The target is acetolactate synthase from Amylibacter, possibly a single domain of it: MIKYGAIGLLAFAGGAMAQPVPDLPSGLVVQLYDLRQIVEDGEPSLLYLGFLADDLSSVEYETASVDLDYLCENFALAEVAQSGQETDEVSIRIMDQPIAYGDADPDVKQFMSFYDITTGQCTWH

The starting design is a 73-residue minibinder: MKREALLEFLEFLKEHDPGNPEIDAIRRQVDKDLDEAIEQAKEFYESVIKNPYSPFPILFPRIYNRLIRVVDQ

This is the structural model for those sequences.
Amino acid sequence: MIKYGAIGLLAFAGGAMAQPVPDLPSGLVVQLYDLRQIVEDGEPSLLYLGFLADDLSSVEYETASVDLDYLCENFALAEVAQSGQETDEVSIRIMDQPIAYGDADPDVKQFMSFYDITTGQCTWH
Amino acid sequence: MKREALLEFLEFLKEHDPGNPEIDAIRRQVDKDLDEAIEQAKEFYESVIKNPYSPFPILFPRIYNRLIRVVDQ
Repeated sequence: MIKYGAIGLLAFAGGAMAQPVPDLPSGLVVQLYDLRQIVEDGEPSLLYLGFLADDLSSVEYETASVDLDYLCENFALAEVAQSGQETDEVSIRIMDQPIAYGDADPDVKQFMSFYDITTGQCTWH
Repeated sequence: MKREALLEFLEFLKEHDPGNPEIDAIRRQVDKDLDEAIEQAKEFYESVIKNPYSPFPILFPRIYNRLIRVVDQ
């Protein structure tokens, strides 16, 4: 007599950090698509964040740049602190279709930013 | 040092956007007036980061910063 298999598989991988993406100043809705720590000999260490937006059709650079700065200050810096990883630079992409890290796609609407964070703040260079 | 840094930057531009006549124009300006070529390269960069359909990779700003650290000291 088979009574019960407890099929309560609540295997949350460590990747389910539940770190919420903050509400952006513009109201644009994004989700974190890709997070990578990149360390190459002789280069500053980099945190890359790829955000996927549902609709960039009406977003201009000026709006996107404010959202990108906000993501650096309010998501990236927190991620660095929580990870304990030494990080010198942050790079952020907001894109309306997935682009892999290291790829370029001129047919996809996207906005990119790059920061030095060695001072504890996001500084554009 | 400034000429070499700019030529390196232009080579990167040509690699990723090979059909762009503005890159060739900047390259010709290097031979005429290096300071003007540097300013044109900065203007090119600014136009690219505002363009949502860029052919350049996510590390493009790092490449640009290598130029700027040499030319702006």

The site spans several target strands, including Q110 to F114, and the loop from Y101 to K109. Binder P52 and Y53 meet the end of that loop, while the binder's fourth helix lies across the strands and reaches the target's acidic E43 and E89. All structures and binding effects here are computed, and none is measured. Each mutant is compared with the baseline, the best design so far.

Does E46L+Y53R+P61L strengthen the binder's hold on the target? Binder E46, in the third helix, has no lasting contact; loop residue Y53 lies along target P106 to K109; and P61, in the fourth helix, touches target F114.

Prediction: Yes, it strengthens binding, and this mutant becomes the baseline. L61 spreads over target M112, S113 and F114, R53 hydrogen-bonds to the backbone of target D107, and binder L46 stays unengaged. Fuller nonpolar packing may help, but no single replacement can be credited.

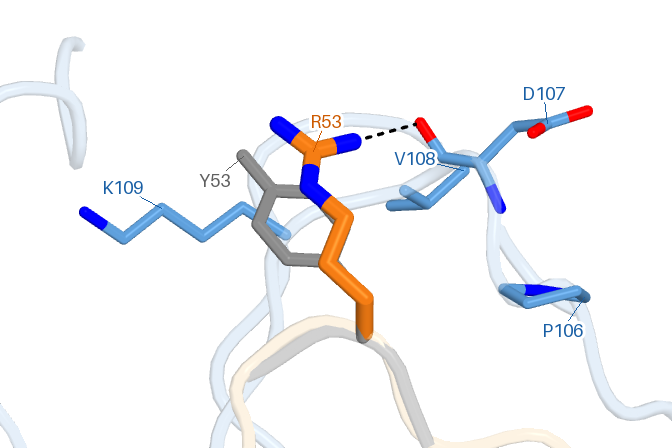
Y53R beside target P106 to K109, with the old side chain gray, the new one orange and target residues blue. Here and below, any dashes link polar atoms that lie close in one sampled model; some don't hold up in repeat predictions, and the text doesn't count them.

Does I58S+L61M+R62N compromise binding? In the fourth helix, I58 nestles among target Y48, S91, R93, Y101 and M112; L61 covers target M112 to F114; and R62 touches target L46, bonds to the P44 backbone and pairs with E89.

Prediction: Yes, binding is severely compromised. The mutant cannot be placed reliably on the target. Giving up a buried hydrophobic group and a salt bridge together is a plausible cause.

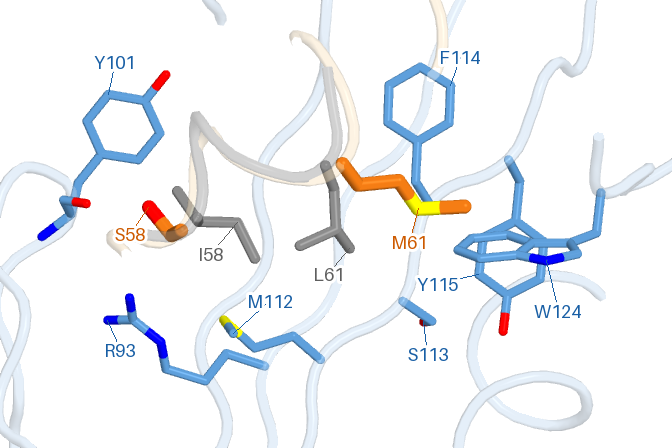
I58S+L61M overlaid on the baseline's pose, near target R93, Y101, M112 and F114.

What affinity change is expected for R62Y alone, which replaces the arginine that reaches target P44, L46 and E89?

Prediction: A large decrease. No dependable bound arrangement emerges. Tyrosine is uncharged and its ring is rigid, so it probably cannot serve both the carboxylate and the backbone as arginine does.

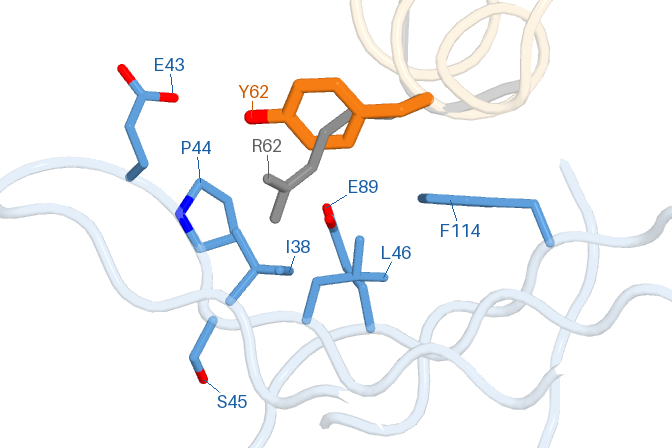
R62Y overlaid on the baseline's pose, near target P44, L46 and E89.

Which way, if any, does binding move with F56Y+P57D+L61M? In the binder's loop, F56 grazes target A104 and M112, and P57 rests on A104; L61 covers target M112 to F114.

Prediction: Downward; binding deteriorates. Y56 and M61 keep their predecessors' partners, but D57 shifts to target G102 and D103, and binder I58 loses target R93. An aspartate beside acidic D103 may be unfavorable, though the other replacements could contribute.

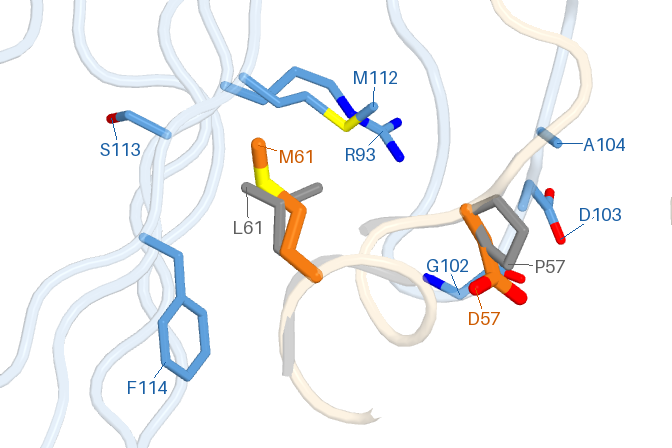
L61M and P57D with target G102 to A104 and M112 to F114.

Does I58N tighten the binder's grip? This isoleucine sits among target Y48, S91, R93, Y101 and M112.

Prediction: No, binding gets weaker. N58 keeps both tyrosines and hydrogen-bonds to the backbone of target G102, but loses the other partners. The new polar bond apparently does not repay the lost packing.

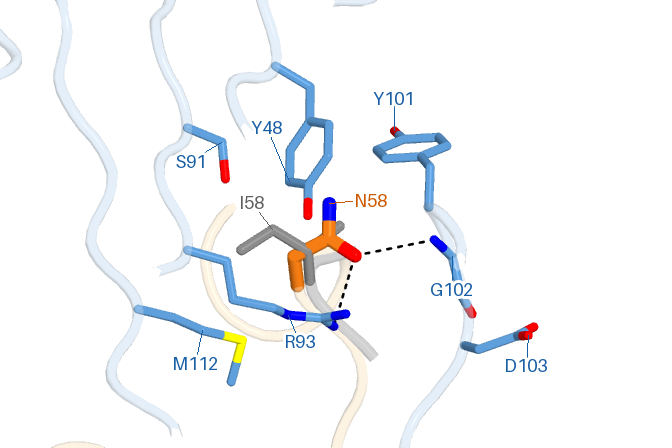
I58N among target Y48, R93, Y101, G102 and M112.

Is binding compromised by S54D? This loop serine only brushes target D105, P106, Q110 and M112.

Prediction: Yes, badly. The modelled complex is too uncertain to read contacts from. Aspartate may be repelled by target D105 or may disturb the binder's loop, so a lightly touching residue is not necessarily free to change.

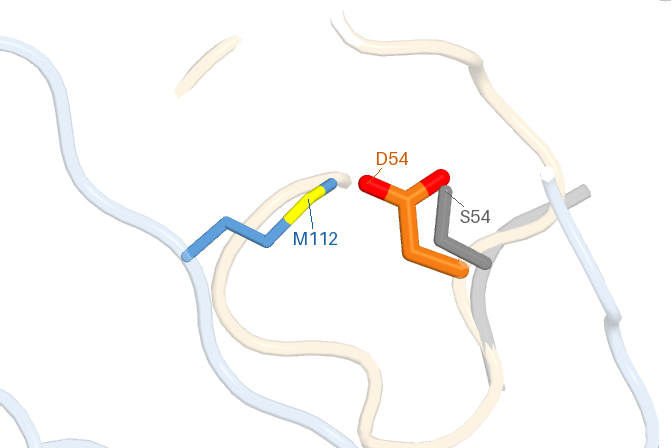
S54D next to target M112.

What happens to the expected affinity with F56V, where the loop phenylalanine skims target A104 and M112?

Prediction: No change to speak of, and the baseline keeps F56. Valine skims the same residues, suggesting that the aromatic ring adds little here.

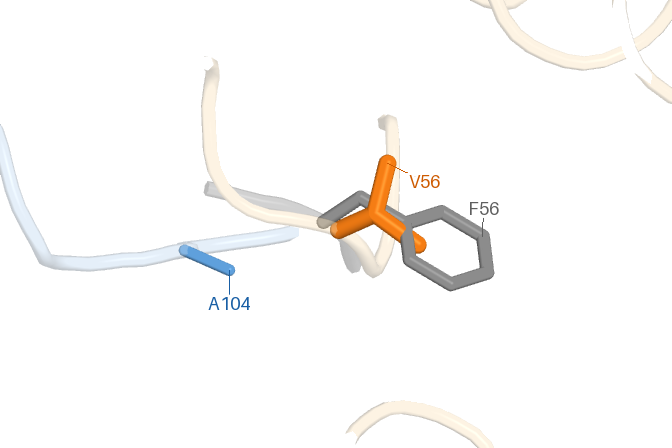
F56V next to target A104.

In which direction, if either, does N65F shift binding? N65, in the fourth helix, leans on target F114.

Prediction: No directional change, so N65 stays. F65 retains target F114 and also packs against W124 and H125. A wider patch of contact need not improve predicted binding.

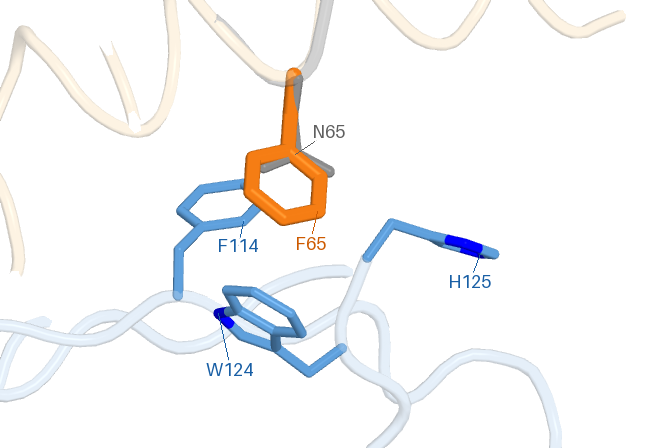
N65F with target F114, W124 and H125.

Does N51A strengthen the hold on the target? This loop asparagine makes only glancing contact with target Q110.

Prediction: Yes, it strengthens binding, and N51A joins the baseline. A51 grazes target Q110 and F111, while binder I49 loses target Y61 and binder R53 loses its bond to target D107. These contacts do not explain the gain; alanine may better suit the loop's shape.

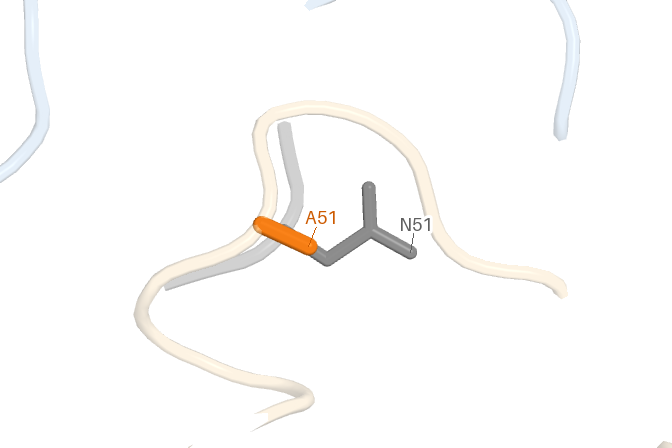
N51A, with no target residue close enough to be drawn.

Does I49L compromise binding? In this baseline, I49 of the third helix rests against target W124.

Prediction: No, binding is intact but about the same, and the baseline stands. L49 adds target M112 and binder Y45 engages target H125, while binder R69 loses its salt bridge to target D116. These shifts may cancel.

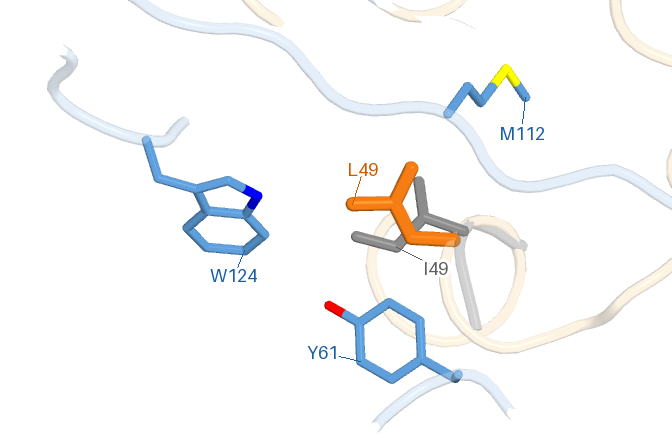
I49L with target Y61, M112 and W124.

What is the expected affinity change for Y45H+P52G+F56Y? Y45, in the third helix, brushes target H125, and F56 brushes target A104 and M112. Loop residue P52 lies against target K109 and F111 and shares a backbone hydrogen bond with Q110.

Prediction: A decrease. G52 keeps the backbone bond but loses the packing, H45 has no lasting contact, and Y56 grazes only target A104. Glycine may also loosen the loop, although its effect is not separated from the others.

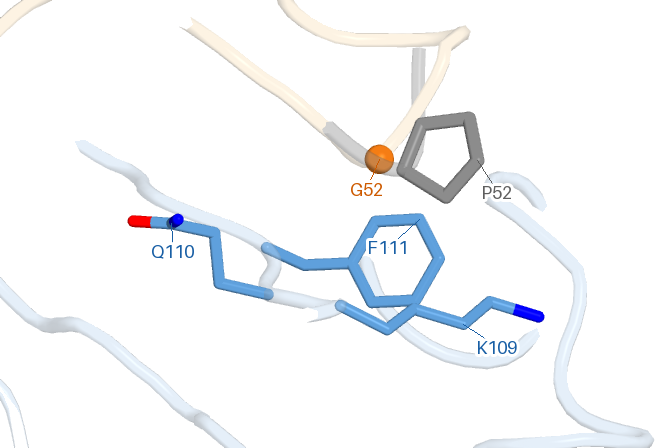
P52G beside target K109, Q110 and F111.

Which way does binding go, if at all, with R53N+L59G? R53 currently rests on target K109, while L59, in the fourth helix, has no regular target partner.

Prediction: Downward; binding worsens. N53 touches target P106 and bonds to the backbones of P106 and V108, but leaves K109. Losing arginine near the acidic target loop could matter, as could placing a flexible glycine in a helix.

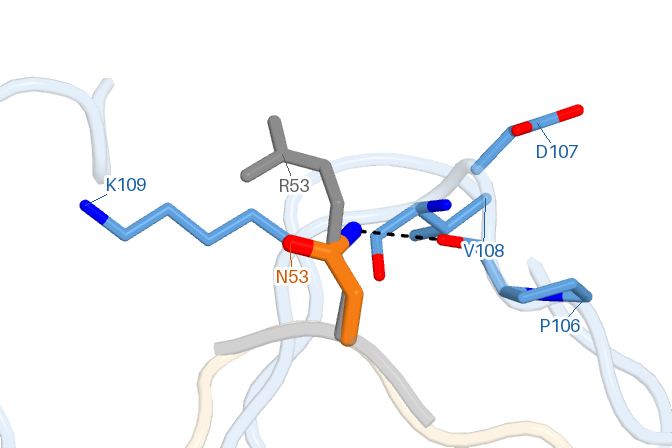
R53N along target P106 to K109.

Does L13A+I49L make the binder hold on more firmly? L13, in the first helix, has no persistent target contact, and I49 lies against target W124.

Prediction: Yes, binding strengthens, and both replacements enter the baseline. L49 lightly touches target Y61, F111 and M112; binder R53 regains the target D107 backbone, and binder R62 meets target F114. Since I49L alone is neutral, L13A seems to matter, by itself or with L49, perhaps by changing how the helices settle together.

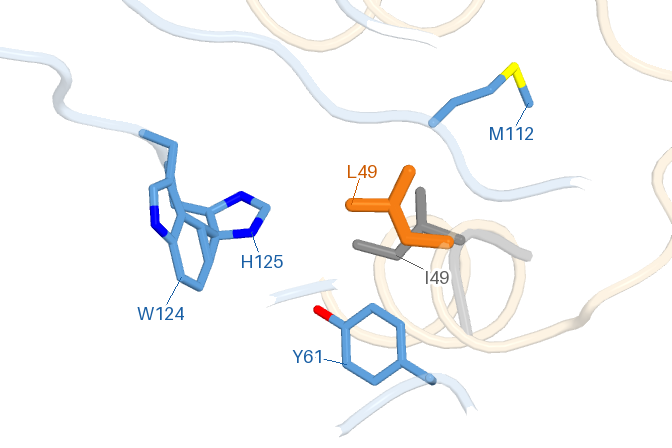
I49L with target Y61, M112, W124 and H125.

Is binding compromised by L61I, which swaps the leucine covering target M112, S113 and F114 for its isomer?

Prediction: Yes, greatly. I61 reaches only target F114, and binder R62 loses its contact with that ring. Isoleucine branches closer to the backbone, so the likely problem is shape: being equally hydrophobic is not enough.

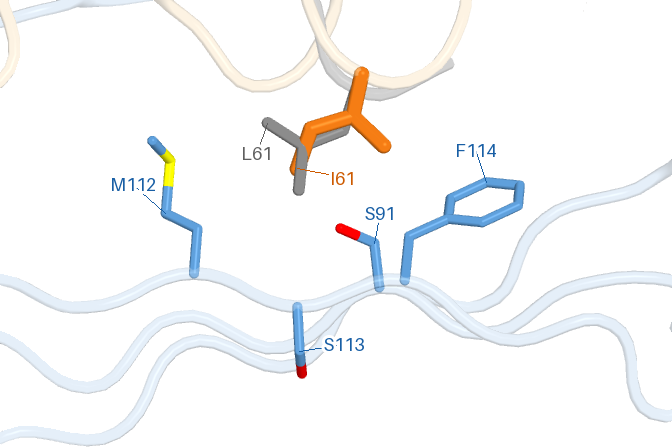
L61I against target S91 and M112 to F114.

How is affinity expected to change with F56L+L61H? F56 now grazes target R93, A104 and M112, and L61 spans target M112 to F114.

Prediction: A large decrease. H61 misses target S113, L56 grazes only target A104, and binder I58 loses target R93. Given the earlier single replacements at these positions, the polar ring at 61 is the likelier cause, though it is not tested alone.

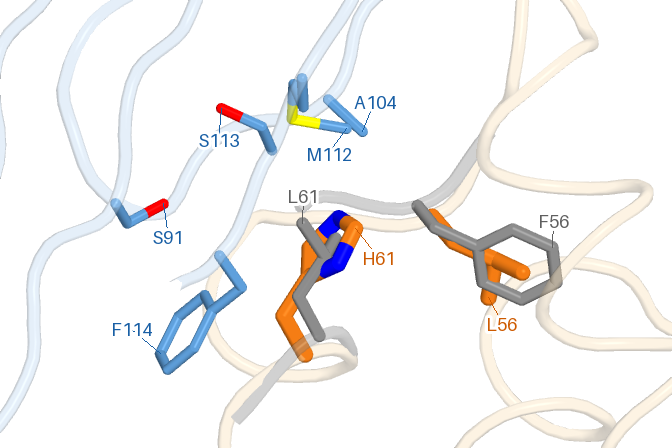
F56L+L61H with target S91, A104 and M112 to F114.

What direction, if any, does binding take with R53H+P57I? In the binder's loop, R53 bonds to the backbone of target D107 and lies against K109, while P57 rests on target A104.

Prediction: Sharply downward. The mutant has no trustworthy placement on the target. Histidine lacks arginine's reach and is mostly uncharged, and removing proline may relax the turn into the fourth helix; either could be responsible.

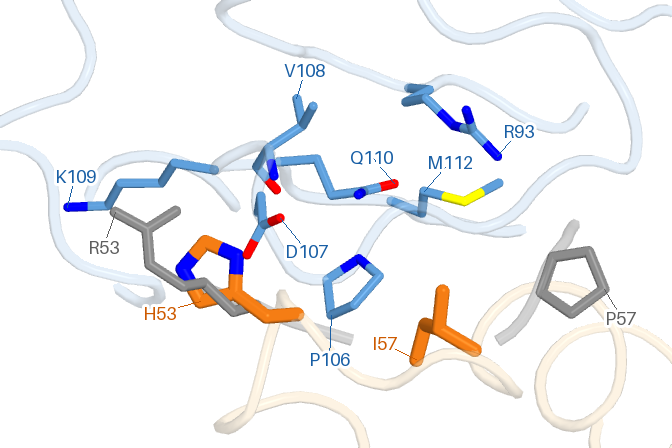
R53H+P57I near target R93, P106 to Q110 and M112.

Does L49A give the binder a stronger hold? The leucine makes light contact with target Y61, F111 and M112.

Prediction: No, binding weakens. A49 brushes only target Y61, and binder R53 loses its bond to target D107. Bulk at 49 may support the neighboring binder loop, a job either leucine or isoleucine could do.

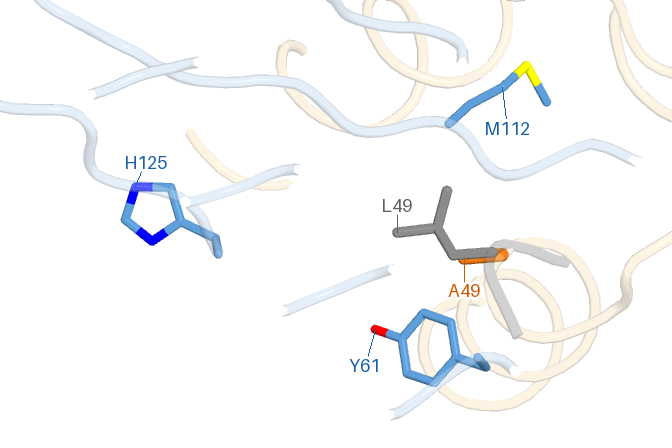
L49A with target Y61, M112 and H125.

Does Y45W compromise binding? In this baseline, the third-helix tyrosine only skims target F114.

Prediction: Yes, severely. W45 grazes target W124 instead, a small shift that does not explain so large a loss. The bigger ring may crowd the binder's own helices.

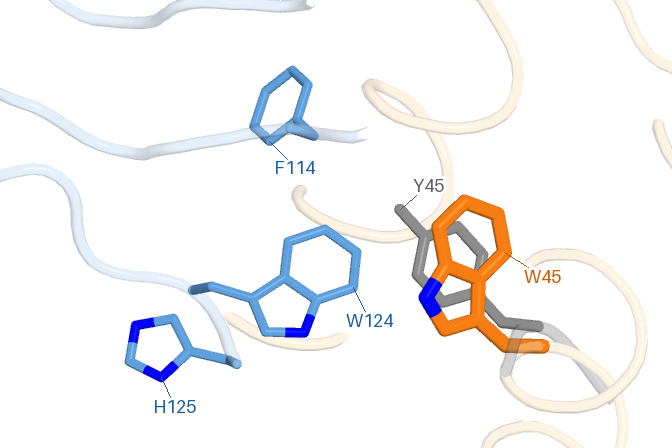
Y45W with target F114, W124 and H125.

The best design overall carries L13A+E46L+I49L+N51A+Y53R+P61L. Its interface is modelled with confidence, and it is predicted to bind far better than the start. Its sequence is: MKREALLEFLEFAKEHDPGNPEIDAIRRQVDKDLDEAIEQAKEFYLSVLKAPRSPFPILFLRIYNRLIRVVDQ

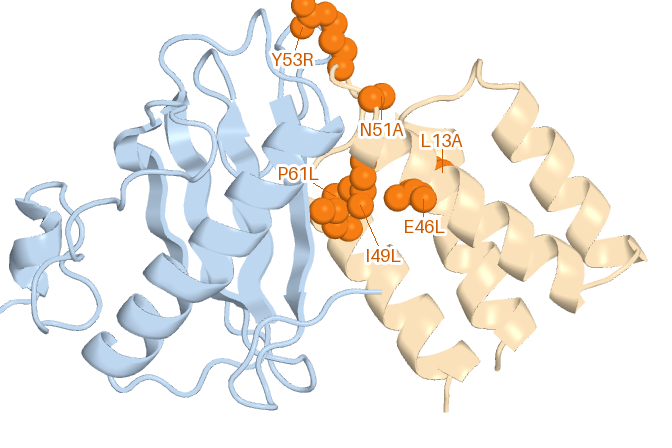
The whole final complex, with the target pale blue, the binder pale orange and the side chains that differ from the start as orange spheres.

The predictions favor a binder whose fourth helix sets closely fitting nonpolar side chains on the target's strands: isoleucine at 58 among target Y48, R93, Y101 and M112, and leucine at 61 over target M112 to F114. Beside them, positive charges meet the target's acidic residues. Binder R62 pairs with target E89 and bonds to the P44 backbone. Binder R66 reaches target E43, and binder R69 reaches target E89 and D116, though neither arginine is tested by replacement.

In the binder's loop, the favored pattern is alanine at 51, proline at 52 against target K109 to F111, arginine at 53 by target D107, a small uncharged serine at 54 and proline at 57 on target A104. Support for 52, 53 and 57 comes only from combined replacements. Binder position 49 prefers a bulky aliphatic side chain to alanine, while 56 tolerates valine and 65 tolerates phenylalanine.

The predictions argue against a polar residue at 58, isoleucine and probably histidine at 61, loss of the arginine at 62, aspartate at 54 and tryptophan at 45.